The surface we are looking at is mostly a stretch of beta strands, where exposed phenylalanines lie beside aspartates and arginines, with loops at the edges. It belongs to our target, a bacterial GWxTD domain-containing protein, and the binder covering it is an antibody Fv. Every structure and binding effect here is computed, and nothing has been measured.

The target sequence: MISLLRYFERQDWVEKLRHAPPEQRPAVWREFYTATDPTPATPENEALEAYFRRIQIANQRFREAGDPGWLTDRGEVYVTLGDADDVFDFNTDASRAGVRGIRWTYNSLRLTLFFQDQNGFGRYRLTPLSRAEFQRAAAQVRRRQ

The starting design: VH: QVQLQESGPGLVKPSETLSLTCTVSGFSVSDYSWHWVRQAPGKGLEWLGVINKKGETFYNTPFTSRLTISVDTSKNQFSLKLSSVTAADTAVYYCARKYDDALDHWGQGTLVTVSS VL: EIVLTQSPDFQSVTPKEKVTITCRASQSIMEFLHWYQQKPDQSPKLLIKHASTLVSGIPSRFSGSGSGTDFTLTINSLEAEDAATYYCQQSVGSPLTFGQGTKLEIK

Numbering runs sequentially along each chain and follows no antibody scheme. Binder residues carry the label VH or VL; all others belong to the target. We compare each mutant with the running best, which at first is the starting design.

## Mutant 1: VH D101T

We begin in CDR-H3 with VH D101T. The aspartate rests against target Phe88 and forms a salt bridge with Arg103, but also sits near the like charge of Asp86.

Predicted affinity decreases sharply, and we keep the starting design. The mutant cannot be placed reliably on the target, so its contacts are unknown. Losing the salt bridge probably costs more than relieving the repulsion returns.

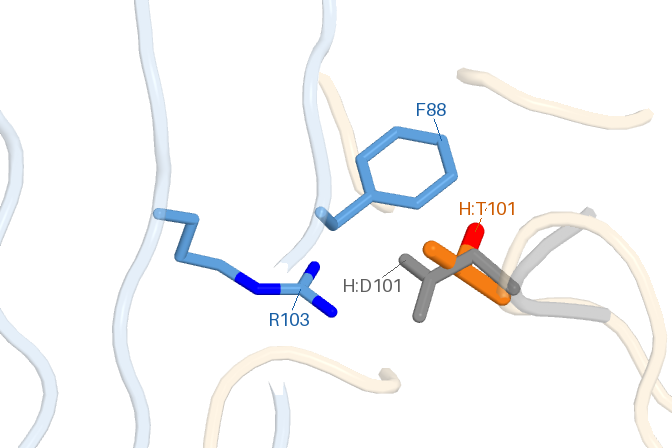
VH D101T laid onto the earlier pose near Phe88 and Arg103, with the old side chain gray, the new one orange and target residues blue. In every panel, a dashed line is a polar contact in that particular model; some don't hold up in repeat predictions, and the text doesn't count them.

## Mutant 2: VH D100F + VL M30K

Next we pair VH D100F + VL M30K. The aspartate only grazes target Phe88, while the methionine, in CDR-L1, lies against Phe90 and Phe114.

The pair is predicted to diminish binding greatly, and no dependable complex emerges. A charged lysine would plausibly be a poor partner for those rings, though we cannot separate its effect from that of the new phenylalanine.

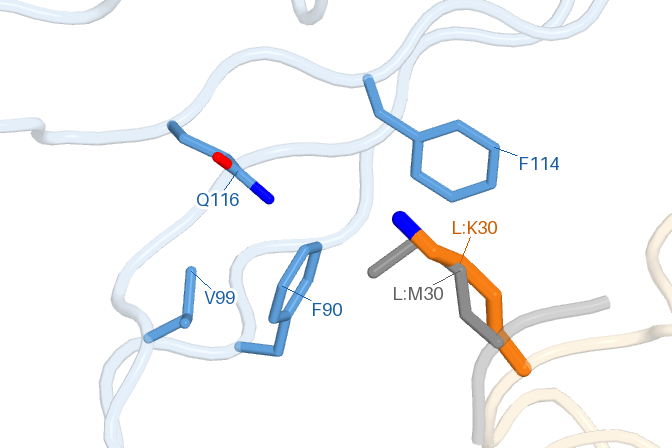
VL M30K beside target Phe90, Val99, Phe114 and Gln116.

## Mutant 3: VL M30L + VL H50M

VL M30L + VL H50M replaces the same methionine, on target Phe90 and Phe114, along with the CDR-L2 histidine that leans on Phe88.

The modelled interface deteriorates badly, leaving the binder's position uncertain. Both new side chains are hydrophobic, which suggests that being greasy is not enough here. The methionine's flexible reach may matter, or the histidine's flat ring, or both.

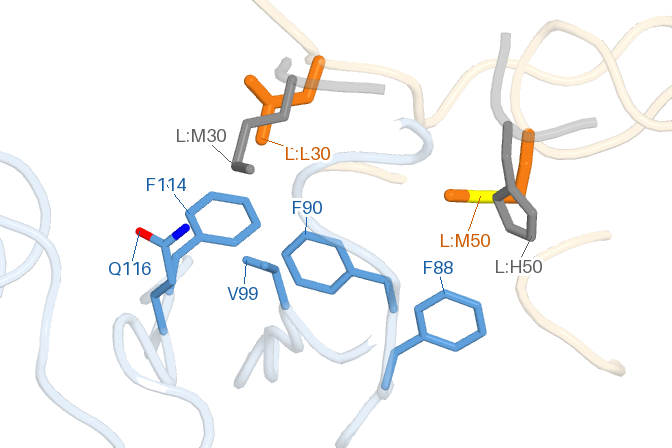
VL M30L + VL H50M with target Phe88, Phe90 and Phe114.

## Mutant 4: VL E31M

Now move one step along CDR-L1 to VL E31M. The glutamate makes only glancing contact with target Phe90 and Arg96.

Predicted affinity is essentially unchanged, so the starting design stays. The methionine does settle against Phe90, but perhaps that contact only just repays the cost of pinning down a flexible chain.

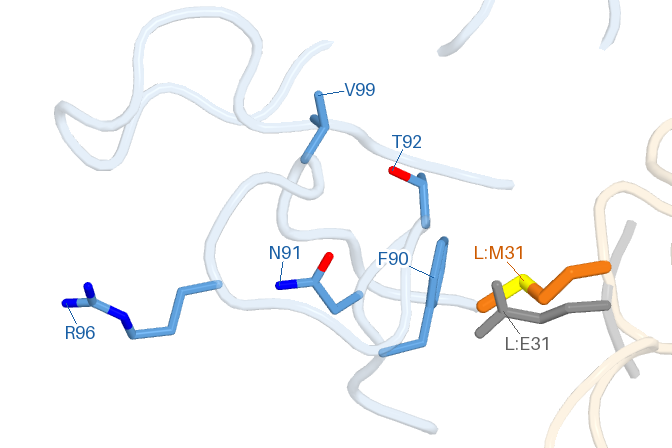
VL E31M near target Phe90, Arg96 and Val99.

## Mutant 5: VL M30H + VL H50Y

With VL M30H + VL H50Y, a ring replaces the methionine on target Phe90 and Phe114, and a larger ring replaces the histidine on Phe88.

We see a large decrease in predicted affinity, with no trustworthy arrangement to inspect. Histidine may be too polar for its new site, or tyrosine too bulky for its own; this pair cannot tell us which.

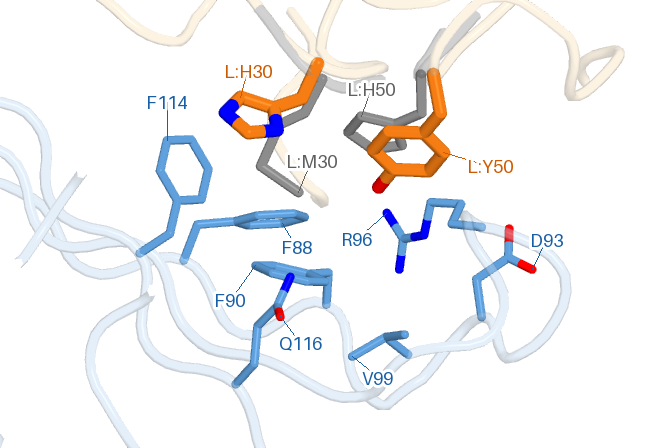
VL M30H + VL H50Y among target Phe88, Phe90, Arg96 and Phe114.

## Mutant 6: VL M30Y

VL M30Y changes the methionine alone, offering target Phe90 and Phe114 an aromatic neighbour in its place.

This substitution is predicted to diminish binding, and we set it aside. The new contacts are unresolved, but a rigid ring may follow this surface less easily than a chain that bends.

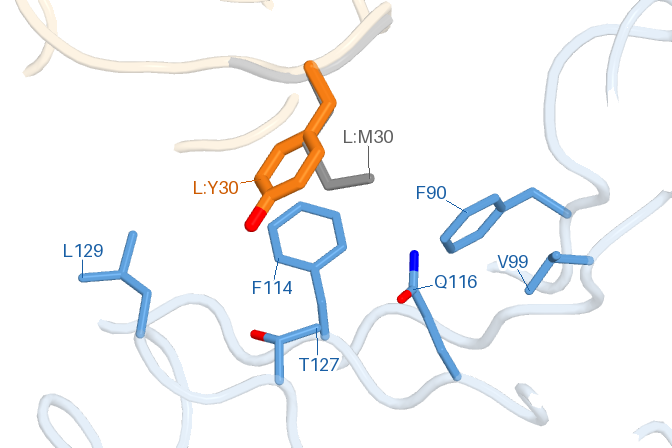
VL M30Y with target Phe90, Phe114, Gln116 and Leu129.

## Mutant 7: VL E31F

Back at the glutamate that brushes target Phe90 and Arg96, we have VL E31F.

The modelled interface improves, and this mutant becomes the running best. VL Phe31 nestles against Phe90 and Val99. Since methionine also reaches Phe90 and brings no benefit, the likely advantage is the broad, rigid face of the ring, more than the removal of a charge.

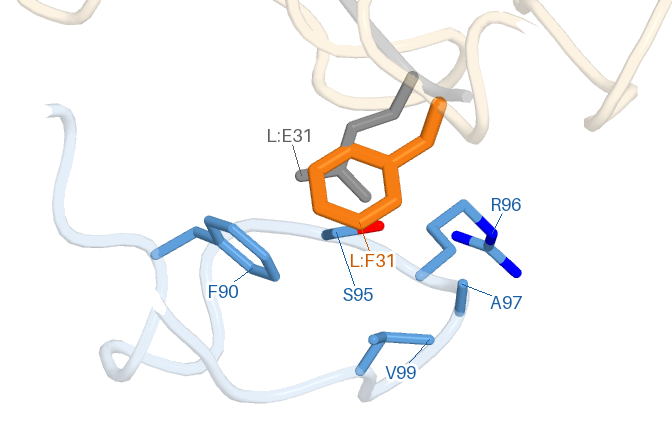
VL E31F beside target Phe90, Arg96 and Val99.

## Mutant 8: VL F32Q + VL V92Y

Carrying VL Phe31 forward, we add VL F32Q + VL V92Y. VL Phe32 touches target Phe88, Phe90, Arg103 and Phe114. The valine, in CDR-L3, lies against Thr112 and Phe114, and its backbone hydrogen-bonds to Thr112.

Predicted affinity decreases steeply, and the binder finds no convincing placement. Glutamine probably cannot stand in for a ring so surrounded by aromatics, although the tyrosine may share the blame.

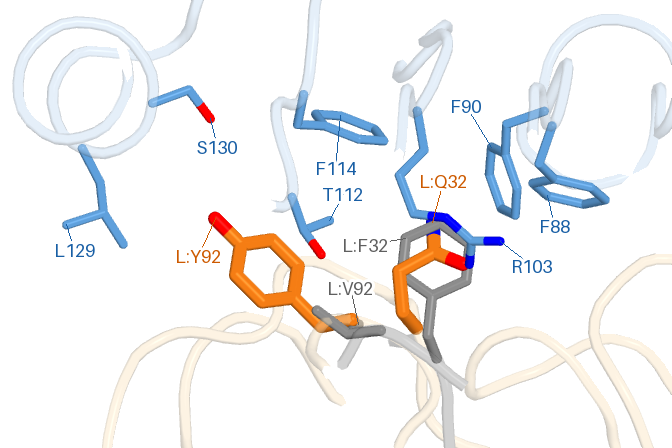
VL F32Q + VL V92Y with target Phe88, Phe90, Arg103, Thr112 and Phe114.

## Mutant 9: VH D101I + VL V92I

VH D101I + VL V92I puts isoleucine at two sites. The aspartate pairs with target Arg103 and touches Phe88; the valine meets Thr112 and Phe114.

Here the modelled interface deteriorates severely, and we cannot read off new contacts. The valine grows by only a carbon, so the missing salt bridge is the likelier cause, in line with VH D101T alone.

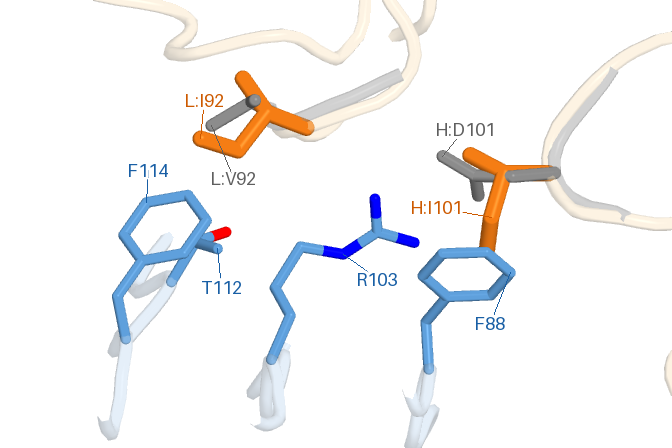
VH D101I + VL V92I laid onto the earlier pose, with target Phe88, Arg103, Thr112 and Phe114.

## Mutant 10: VH F58T + VH D101M

Consider VH F58T + VH D101M. The phenylalanine, in CDR-H2, covers target Asp85 and Asn107, and the aspartate is again the one at Phe88 and Arg103.

Together they are predicted to diminish binding strongly, with the geometry left in doubt. Methionine offers Arg103 no opposite charge, and threonine has much less surface than phenylalanine, so both could contribute.

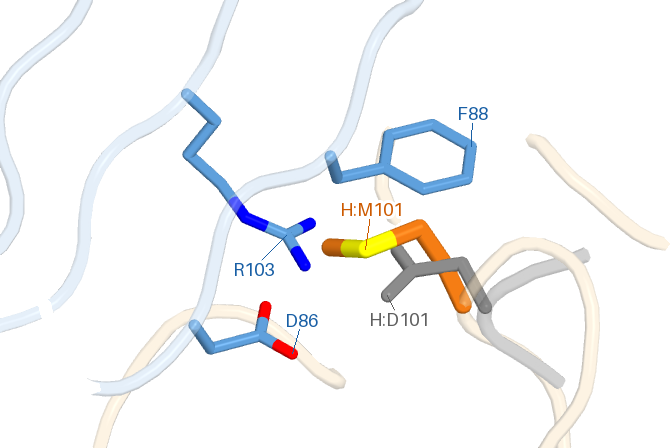
VH D101M laid onto the earlier pose beside target Asp86, Phe88 and Arg103.

## Mutant 11: VH N52S + VL F32S

VH N52S + VL F32S introduces two serines. The CDR-H2 asparagine scarcely reaches target Asp85, while the phenylalanine sits among Phe88, Phe90, Arg103 and Phe114.

The decrease in predicted affinity is large, and no reliable binding mode appears. Serine would presumably leave a gap where the ring was. That fits the glutamine mutant too, though neither changes VL Phe32 alone.

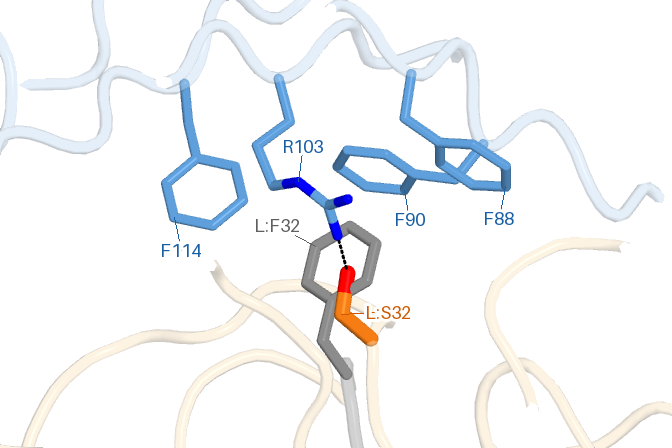
VL F32S among target Phe88, Phe90, Arg103 and Phe114.

## Mutant 12: VL M30Y

We meet VL M30Y again, now with VL Phe31 next door. The methionine it replaces still contacts target Phe90 and Phe114.

Predicted affinity decreases, so the methionine stays. This time we can see the tyrosine, which keeps Phe114 but loses Phe90. The same outcome in both backgrounds suggests that tyrosine itself fits poorly here.

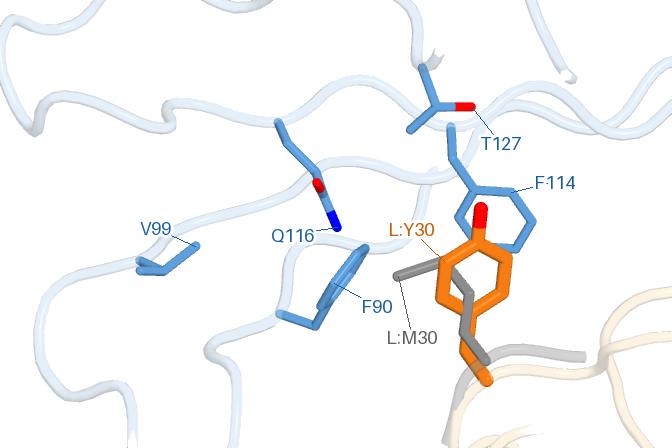
VL M30Y near target Phe90, Val99, Phe114 and Gln116.

## Mutant 13: VH F58Y + VH K98Y

In VH F58Y + VH K98Y, the ring over target Asp85 and Asn107 gains a hydroxyl. The other tyrosine replaces a CDR-H3 lysine that forms a salt bridge with Asp86, close to the positive Arg103.

The modelled interface deteriorates greatly, and the new contacts cannot be assigned. Losing the charge pair seems the stronger explanation, but we cannot rule out the hydroxyl.

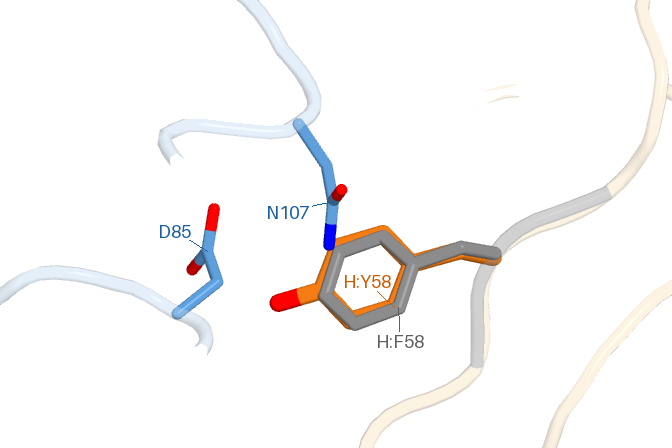
VH F58Y beside target Asp85 and Asn107.

## Mutant 14: VH N52Y + VH T57P

Both substitutions in VH N52Y + VH T57P fall in CDR-H2. The asparagine just skims target Asp85, and the threonine has no lasting contact with the target.

The pair is predicted to boost binding, and both join the running best. VH Tyr52 lies against Asp85 and Asp86 and hydrogen-bonds to Asn107. Elsewhere, VL Ser94 comes up against Asn107, while VL Met30 lets go of Phe90. It is tempting to credit the tyrosine, but the proline, though it makes no steady contact, may help by stiffening the loop.

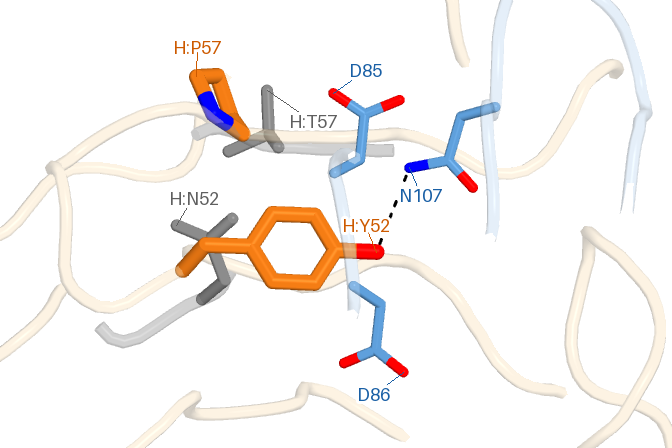
VH N52Y + VH T57P with target Asp85, Asp86 and Asn107.

## Mutant 15: VL F31W

VL F31W enlarges a ring that, in the running best, now rests on target Phe90 and Arg96.

Predicted affinity decreases, and we keep phenylalanine. Tryptophan holds Phe90 but trades Arg96 for Asn91 and Thr92, and neighbouring VL Phe32 loses touch with Arg103. The extra bulk may nudge CDR-L1 out of its seat.

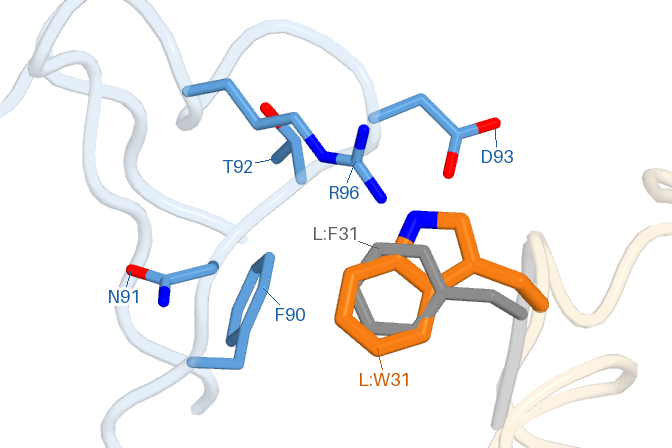
VL F31W near target Phe90, Asn91, Thr92 and Arg96.

## Mutant 16: VL F31E

VL F31E puts the starting glutamate back in place of the ring on target Phe90 and Arg96.

The modelled interface deteriorates. You might expect a salt bridge with Arg96, but the glutamate only brushes it and Ala94, and VL Phe32 again parts from Arg103. Packing against Phe90 appears to be worth more here than a complementary charge.

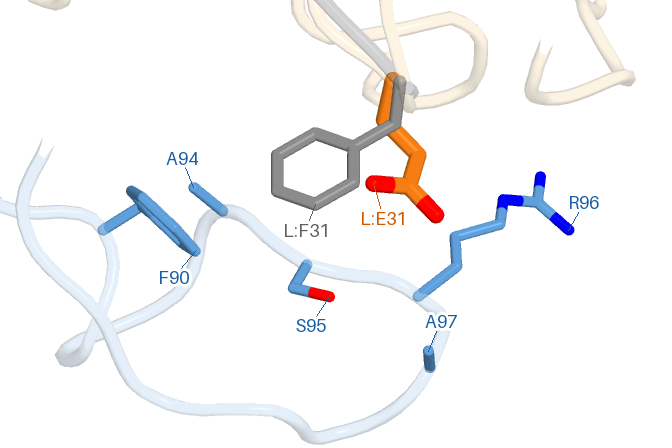
VL F31E beside target Phe90, Ala94 and Arg96.

## Mutant 17: VL F31K + VL V92Y

VL F31K + VL V92Y replaces that same ring on target Phe90 and Arg96, together with the valine on Thr112 and Phe114.

This combination is predicted to diminish binding by a wide margin. The lysine finds no stable partner, perhaps because Arg96 repels it. The tyrosine keeps Phe114 and the backbone hydrogen bond to Thr112, but no longer packs against that threonine, and VL Ser94 loses its packing with Asn107. Either substitution could be responsible.

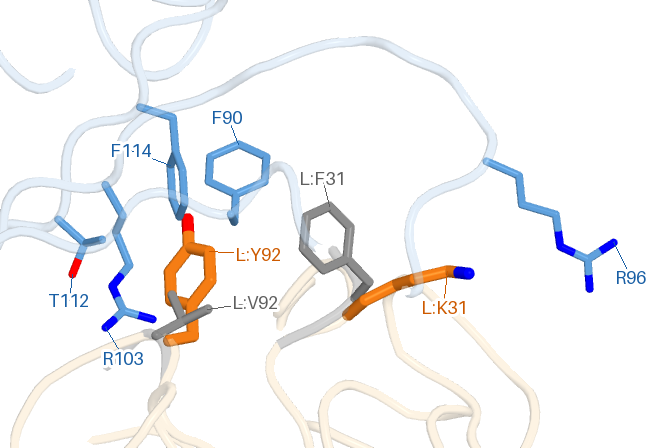
VL F31K + VL V92Y with target Phe90, Arg96, Thr112 and Phe114.

## What this target wants

The best design of the series is mutant 14, carrying VH N52Y + VH T57P + VL E31F. Its predicted binding is far better than that of the start, though we can be only moderately confident in its modelled interface.

Its sequence: VH: QVQLQESGPGLVKPSETLSLTCTVSGFSVSDYSWHWVRQAPGKGLEWLGVIYKKGEPFYNTPFTSRLTISVDTSKNQFSLKLSSVTAADTAVYYCARKYDDALDHWGQGTLVTVSS VL: EIVLTQSPDFQSVTPKEKVTITCRASQSIMFFLHWYQQKPDQSPKLLIKHASTLVSGIPSRFSGSGSGTDFTLTINSLEAEDAATYYCQQSVGSPLTFGQGTKLEIK

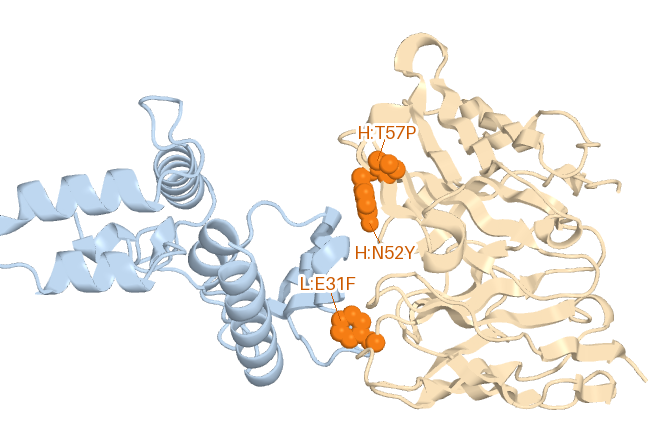
The whole final complex, with the target pale blue, the binder pale orange and the side chains that differ from the start as orange spheres.

So what do the predictions favor? Over target Phe88, Phe90 and Phe114, they favor closely fitted, uncharged side chains: flexible methionine at VL 30, and phenylalanine at VL 31 ahead of methionine, tryptophan or glutamate. They also support keeping the rings of VL Phe32 and VL His50 and the compact VL Val92, although that evidence comes only from paired substitutions.

Beside this patch, they favor matched charges, with VH Asp101 facing Arg103 and, less certainly, VH Lys98 facing Asp86, even though each has a like charge nearby. Around Asp85 and Asn107, they favor aromatics: VH Tyr52, accompanied by VH Pro57, and the retained VH Phe58. Modelled hydrogen bonds from VH Thr61, VL Ser91 and VL Ser94 complete the interface, though no mutant tests them.

The things to avoid, on these predictions, are removing the salt bridges, putting charges against the phenylalanine patch, swapping VL Phe32 for a polar residue, and assuming that a bigger ring will fit better.